Interviewer: The target is a putative pre-16S rRNA nuclease from a Chloroflexota bacterium, possibly just one domain, and the starting design is a 94-residue minibinder.

Target: MLKIKMNILSIDHGDKRIGFAIGNSIRKISTPLTQITNSSLDFVISQIKSLIIQYEIEQIIIGIPFNEDGGDSLQSLKVRDFANIIKTELNLVVLGVDERFSSIDSEKLLIDIDVSRKKRKKSLDSLSASIILKRYFNNEECVRL

Starting design: SNFTAEELAEELEFSFAKMQNAYEEMQEKQAEGDDEAVLDLFQLFIFHFQMARSALQEFEDLGDPDLEDEAREFRRRLRFFRRVLLYYRRYLRR

Folding the sequences together gives this model.
Amino acid sequence: MLKIKMNILSIDHGDKRIGFAIGNSIRKISTPLTQITNSSLDFVISQIKSLIIQYEIEQIIIGIPFNEDGGDSLQSLKVRDFANIIKTELNLVVLGVDERFSSIDSEKLLIDIDVSRKKRKKSLDSLSASIILKRYFNNEECVRL
Amino acid sequence: SNFTAEELAEELEFSFAKMQNAYEEMQEKQAEGDDEAVLDLFQLFIFHFQMARSALQEFEDLGDPDLEDEAREFRRRLRFFRRVLLYYRRYLRR
Repeated sequence: MLKIKMNILSIDHGDKRIGFAIGNSIRKISTPLTQITNSSLDFVISQIKSLIIQYEIEQIIIGIPFNEDGGDSLQSLKVRDFANIIKTELNLVVLGVDERFSSIDSEKLLIDIDVSRKKRKKSLDSLSASIILKRYFNNEECVRL
Repeated sequence: SNFTAEELAEELEFSFAKMQNAYEEMQEKQAEGDDEAVLDLFQLFIFHFQMARSALQEFEDLGDPDLEDEAREFRRRLRFFRRVLLYYRRYLRR
């Protein structure tokens, strides 16, 4: 029996690219993954299914780009539609993370990014998805989707 | 933080097994020239390396003298996997 389970997939959904990060909520770690092209829904779903199996994911979180007044933007509506598809297709809990008002120390995050970029020549990690996951670990507000 | 030594050791063994499997697969995919697969496996390897490092730190933090030999053995195994990590980071950056 493994007491540590709570593995989380973080998704940064964009029109052209989708970013991913893997984390564990008990150990509060976040590992950026390679982003993919947002080419077709079937392709994206198949990639997420593969990640769920490979990383034993139990929960998904998605960044939601609300308008500054807290209302839905055009992009946040697209993210909600995507989240509903994920919930239906994959039968997993999907939570949204409000992207408007970050309490994360951006200087510490930038230092982490700089160190990571220094060690990579390729654009192989999804830094936005990793930031979303770290905001979730800091108990920032979540929206049930 | 509230895990027993037995629970932490179980977590460490799980993470080490995952890293070993990923390492063996990386060797196979490297031999095939499939660097995309190597990168995917490397990301999985890093995730489990971070899990193991965190679990080992907590295991060592228990401070139990009766566990010192076991902690030393876990540390030795983690150092081996760290060398694997550094090799494949260099390989993928080439």

How does it sit?

Designer: Mainly on its second helix, where Phe47 nestles among the target's Asn7, Ile22, Gly23, Ile29 and Tyr55. The binder's Leu44 and Met51 lie on either side, while its Glu11 and Glu58 form salt bridges with target Arg27. All structures and binding changes here are computed predictions, not observations.

Interviewer: What does F47H+A55V do?

Designer: The predicted effect is negative, and the binder cannot be placed reliably. Polar histidine may suit Phe47's largely hydrophobic pocket poorly, though binder position 55, at the edge of target Arg27, also changes.

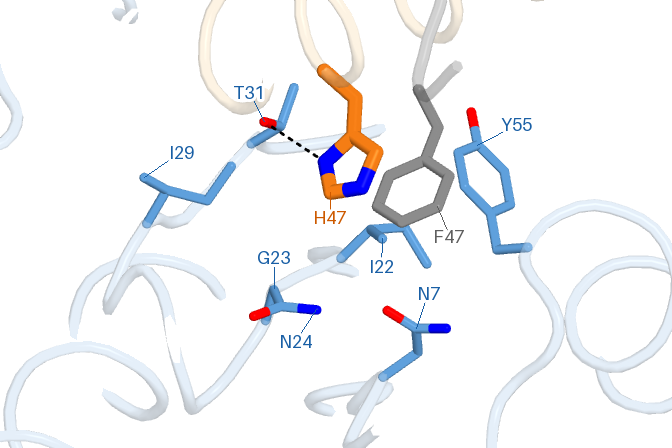
F47H near target Ile22, Ile29 and Tyr55, with the old side chain gray, the new orange and target residues blue. These views use one predicted model apiece and draw its polar contacts as dashes; some don't hold up in repeat predictions, and the text doesn't count them.

Interviewer: And F47M+R89H?

Designer: Negative too, with the predicted placement uncertain. Binder Arg89 had no lasting target contact, so suspicion falls on methionine, which is hydrophobic but lacks Phe47's flat ring.

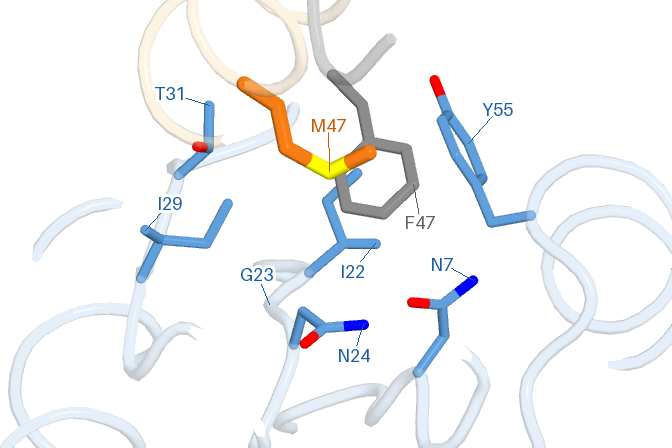
F47M near target Ile22, Ile29 and Tyr55.

Interviewer: How about E11Q+L44V?

Designer: The prediction is negative, without a dependable binding position. Glutamine lacks the charge that paired with target Arg27, and valine may be too short to reach target Gln54 and Tyr55 as leucine did.

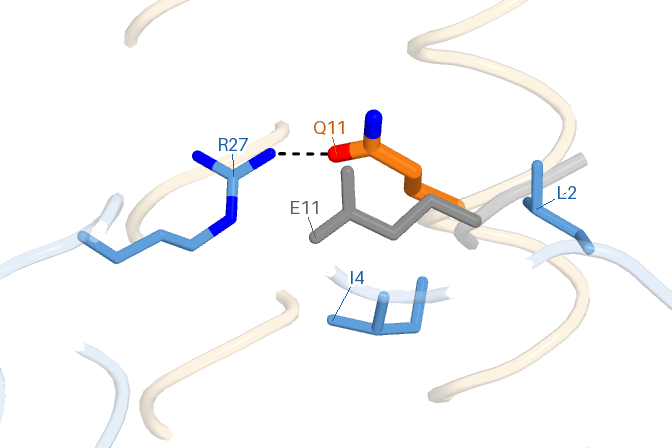
E11Q with target Leu2, Ile4 and Arg27.

Interviewer: What about E11W+M51W?

Designer: These have a negative predicted effect and leave the complex ill defined. Glu11's charge goes, and a bulky ring may crowd Met51's place against target Ile4, Asn24, Arg27 and Ile29.

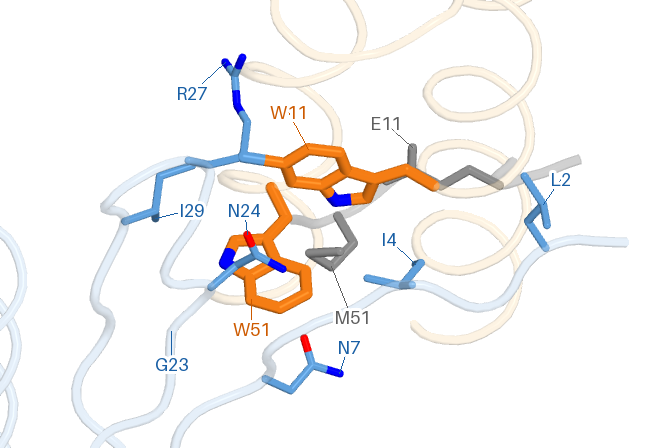
M51W and E11W around target Ile4, Asn24, Arg27 and Ile29.

Interviewer: And Q43H+L44F?

Designer: The predicted effect is positive, making this the working design. His43 still rests against target Leu33 but hydrogen-bonds to Asp125 instead of Thr34. Phe44 keeps leucine's contacts with target Gln54 and Tyr55, including the backbone hydrogen bond, and may cover them better. Binder Arg93 also gains a hydrogen bond to target Asp114's backbone. Neither mutation can be credited alone.

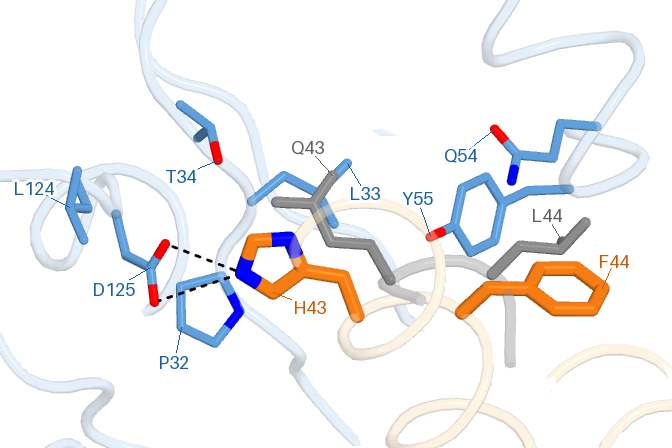
Q43H and L44F with target Leu33, Gln54, Tyr55 and Asp125.

Interviewer: What does F47H+M51W do?

Designer: It has a large negative predicted effect, and no trustworthy arrangement emerges. Both original residues leaned on target Asn24 and Ile29, so adding polarity and bulk probably disrupts that shared patch.

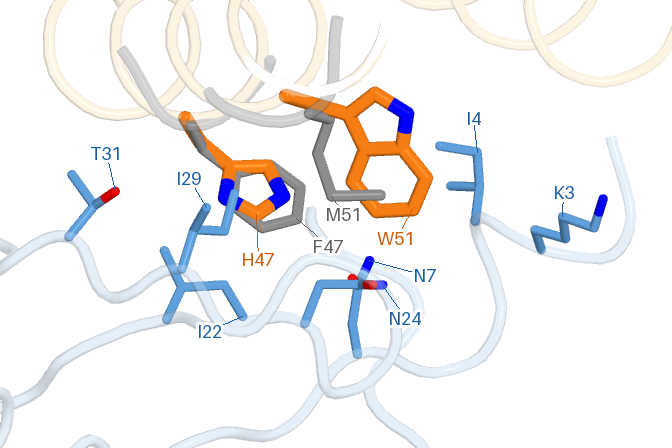
F47H and M51W near target Ile22, Asn24 and Ile29.

Interviewer: And E11V+F47Y?

Designer: Strongly negative in the prediction, with the docking unresolved. Valine cannot form a salt bridge with target Arg27, and tyrosine adds a hydroxyl that Phe47's pocket may struggle to accommodate.

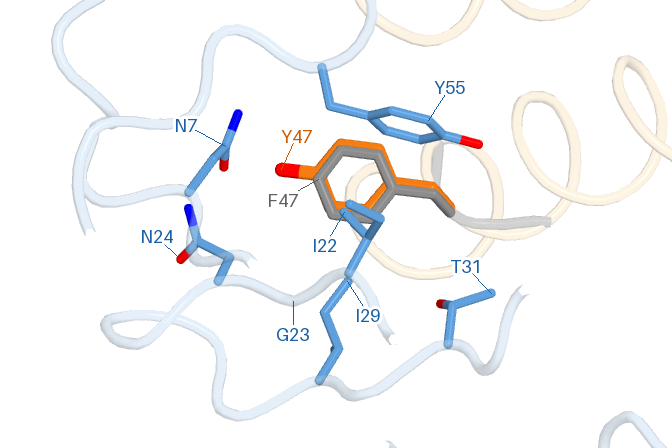
F47Y overlaid on the earlier pose, near target Asn7, Ile22 and Tyr55.

Interviewer: How does F14Y+F47Y fare?

Designer: The predicted effect is negative. Tyr14 stays against target Leu2 and gains a hydrogen bond to Glu56. Tyr47 hydrogen-bonds to target Asn7 but loses Asn24, and binder Ile46 leaves target Thr31. The new bonds may not repay the disturbed packing.

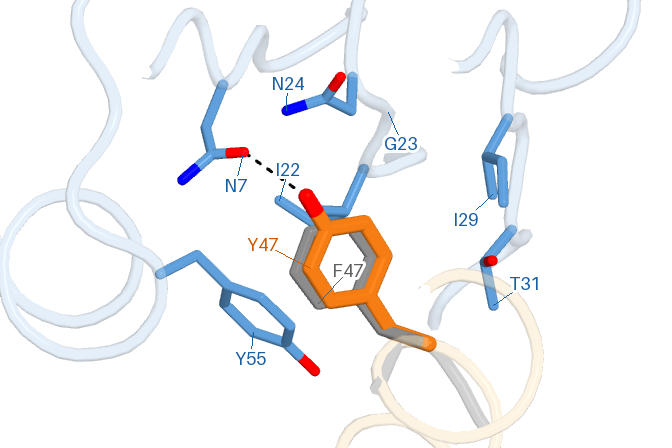
F47Y with target Asn7, Asn24 and Thr31.

Interviewer: What about E11Y+L39F?

Designer: A large negative effect is predicted, with no clear seat for the binder. Leu39 only grazed target Thr34 and Val115, so losing Glu11's salt bridge to target Arg27 seems the likelier cause.

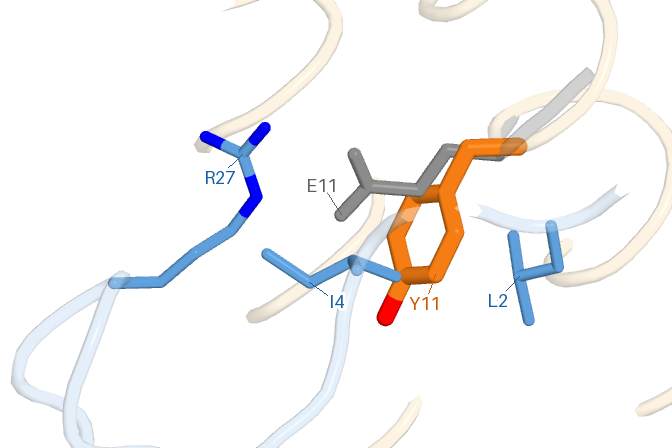
E11Y overlaid on the earlier pose, beside target Leu2, Ile4 and Arg27.

Interviewer: And F3H+R94Q?

Designer: The prediction comes out negative. Phe3 lay against target Lys3, Ile4 and Ile26, whereas His3 only skims Ile26 and Arg27, suggesting lost hydrophobic contact. At the binder's tail, Gln94 merely brushes target Arg117, where arginine had no stable partner.

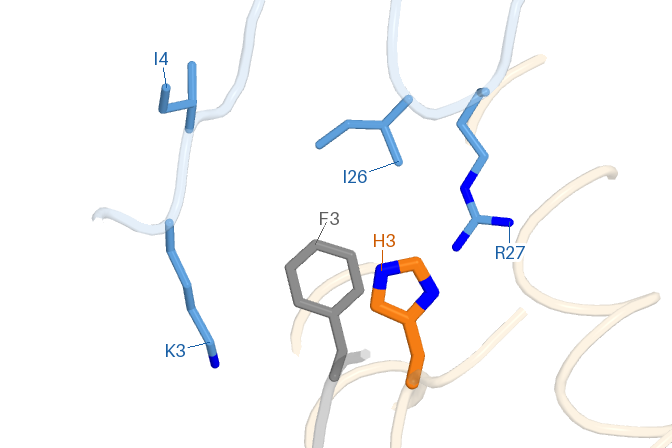
F3H with target Lys3, Ile4, Ile26 and Arg27.

Interviewer: What does F14Y+Q50K do?

Designer: Its predicted effect is positive, and it becomes the working design. Tyr14 trades contact with target Leu2 for a hydrogen bond to Glu56. Lys50 keeps glutamine's contacts with target Ile29 and Thr31, and adds a hydrogen bond to Ser30's backbone. Either gain might offset binder Arg93 losing its bond to target Asp114.

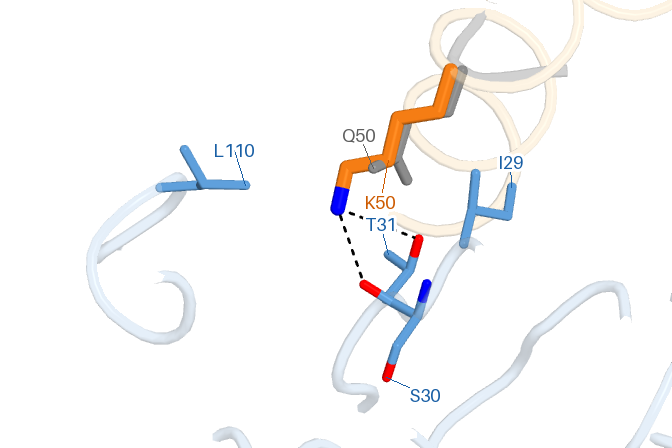
Q50K with target Ile29, Ser30 and Thr31.

Interviewer: And Y14K+F47Y?

Designer: The predicted effect is strongly negative. Lys14 gives up the bond to target Glu56 and rests on Met1, while Tyr47 again gains target Asn7 as a hydrogen-bond partner and loses Asn24. Binder Glu7 and His43 also lose their links to target Lys3 and Asp125, respectively, suggesting a wider shift.

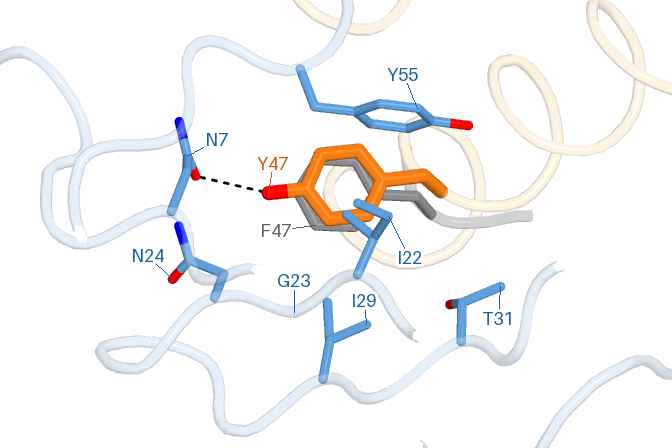
F47Y among target Asn7, Ile22, Asn24 and Tyr55.

Interviewer: How about F44L+M51I?

Designer: That is predicted to be negative. Leu44 keeps the same partners, but Ile51 holds only target Ile29, losing Asn24 and Arg27, and binder Glu11 stops lying against Arg27. Branched isoleucine probably lacks methionine's reach, though losing the Phe44 ring may also matter.

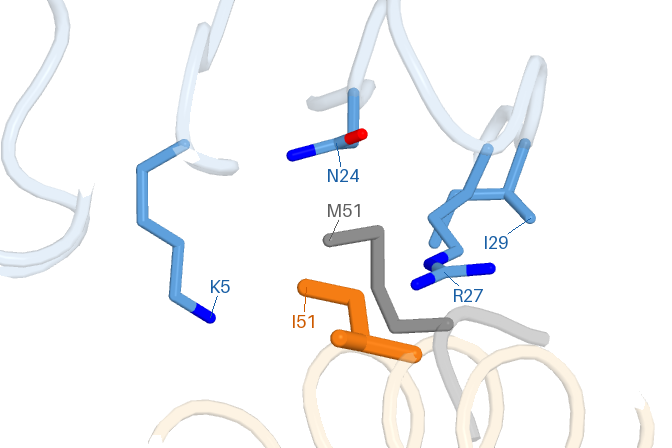
M51I with target Asn24, Arg27 and Ile29.

Interviewer: And E11K+E36W?

Designer: Strongly negative, by prediction, and the binding position is in doubt. Lys11 would replace attraction to target Arg27 with repulsion. Binder Glu36 had only marginal contact with target Lys122, so probably matters less.

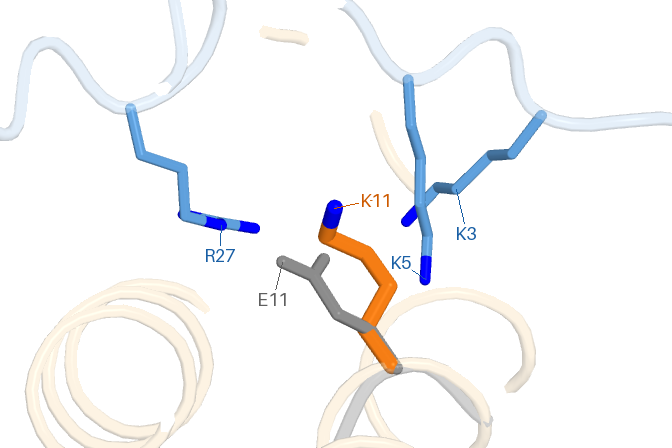
E11K overlaid on the earlier pose, near target Lys3, Lys5 and Arg27.

Interviewer: What about F3R+F44V?

Designer: The predicted effect is large and negative, with no convincing complex. Two contacting rings disappear: Phe3 from target Lys3 and Ile26, and Phe44 from target Gln54 and Tyr55. Arginine may also be repelled by that lysine.

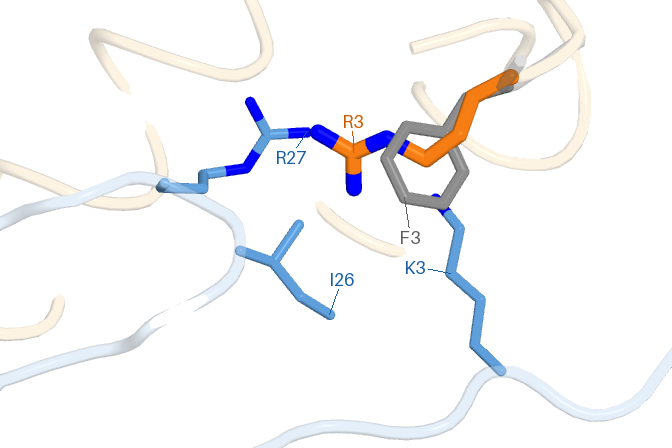
F3R overlaid on the earlier pose, near target Lys3, Ile26 and Arg27.

Interviewer: And E11V+R93M?

Designer: This gives a strongly negative prediction and an uncertain placement. Binder Arg93 was only just touching target Arg117, so the missing salt bridge from Glu11 to target Arg27 is again the main suspect.

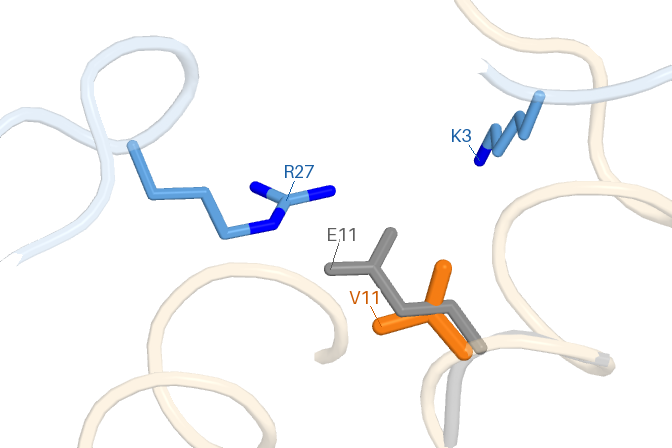
E11V overlaid on the earlier pose, near target Lys3 and Arg27.

Interviewer: What does A17G+L86R do?

Designer: The predicted effect is large and positive, so this is now the working design. Neither position, in the first and third helices, holds a steady target contact before or after. Binder Arg93 gains a salt bridge with target Asp114, perhaps because the helices settle differently, but direct contacts don't explain the result.

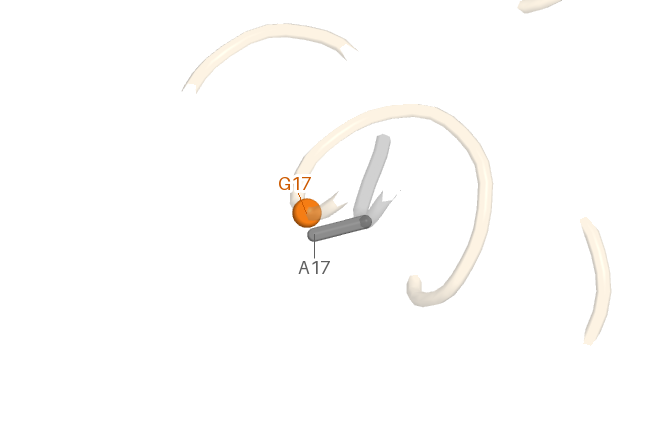
A17G, with no target residue close enough to be drawn.

Interviewer: And F47Y+R93F?

Designer: A strongly negative effect is predicted. Phe93 loses the salt bridge to target Asp114 and finds no replacement. Tyr47 exchanges target Asn7 and Ile29 for contact with Thr31 and a hydrogen bond to Asn24. Both mutations could contribute.

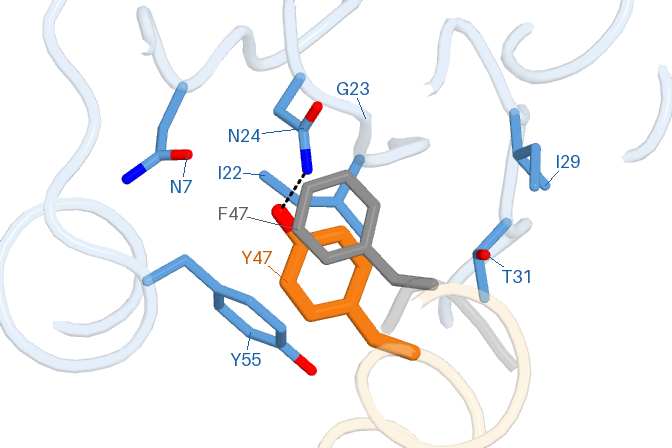
F47Y with target Asn7, Asn24, Ile29 and Thr31.

Interviewer: Which design comes out best overall?

Designer: The one carrying F14Y+A17G+Q43H+L44F+Q50K+L86R. Its predicted binding is far better than the start's, with a confidently modelled interface.

Final design: SNFTAEELAEELEYSFGKMQNAYEEMQEKQAEGDDEAVLDLFHFFIFHFKMARSALQEFEDLGDPDLEDEAREFRRRLRFFRRVLRYYRRYLRR

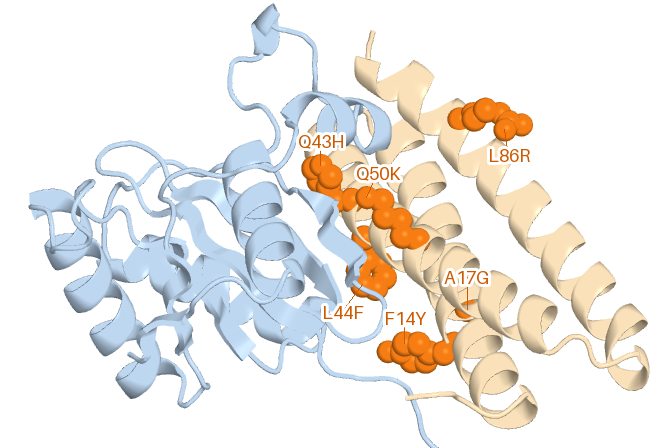
The final complex, target pale blue and binder pale orange, with side chains that differ from the start as orange spheres.

Interviewer: What does this target want from a binder?

Designer: The predictions favor a hydrophobic center: Phe47 in the target's pocket around Ile22, Ile29 and Tyr55, flexible Met51 reaching target Asn24 and Arg27, and Phe44 against target Gln54 and Tyr55. At the edge, they favor Phe3 on target Ile26 and an acidic residue at binder position 11 facing target Arg27.

Around that center, the favored polar pairs, binder first, are Tyr14 with Glu56, His43 with Asp125, Lys50 with Ser30's backbone, and Arg93 with Asp114. Binder Gly17 and Arg86 are favored together, apparently indirectly.

They disfavor replacing binder Phe47, even with tyrosine, removing Glu11's charge, putting polar residues at 3, shrinking 44, or placing bulky or branched side chains at 51. Because the mutations came in pairs, each preference remains an inference.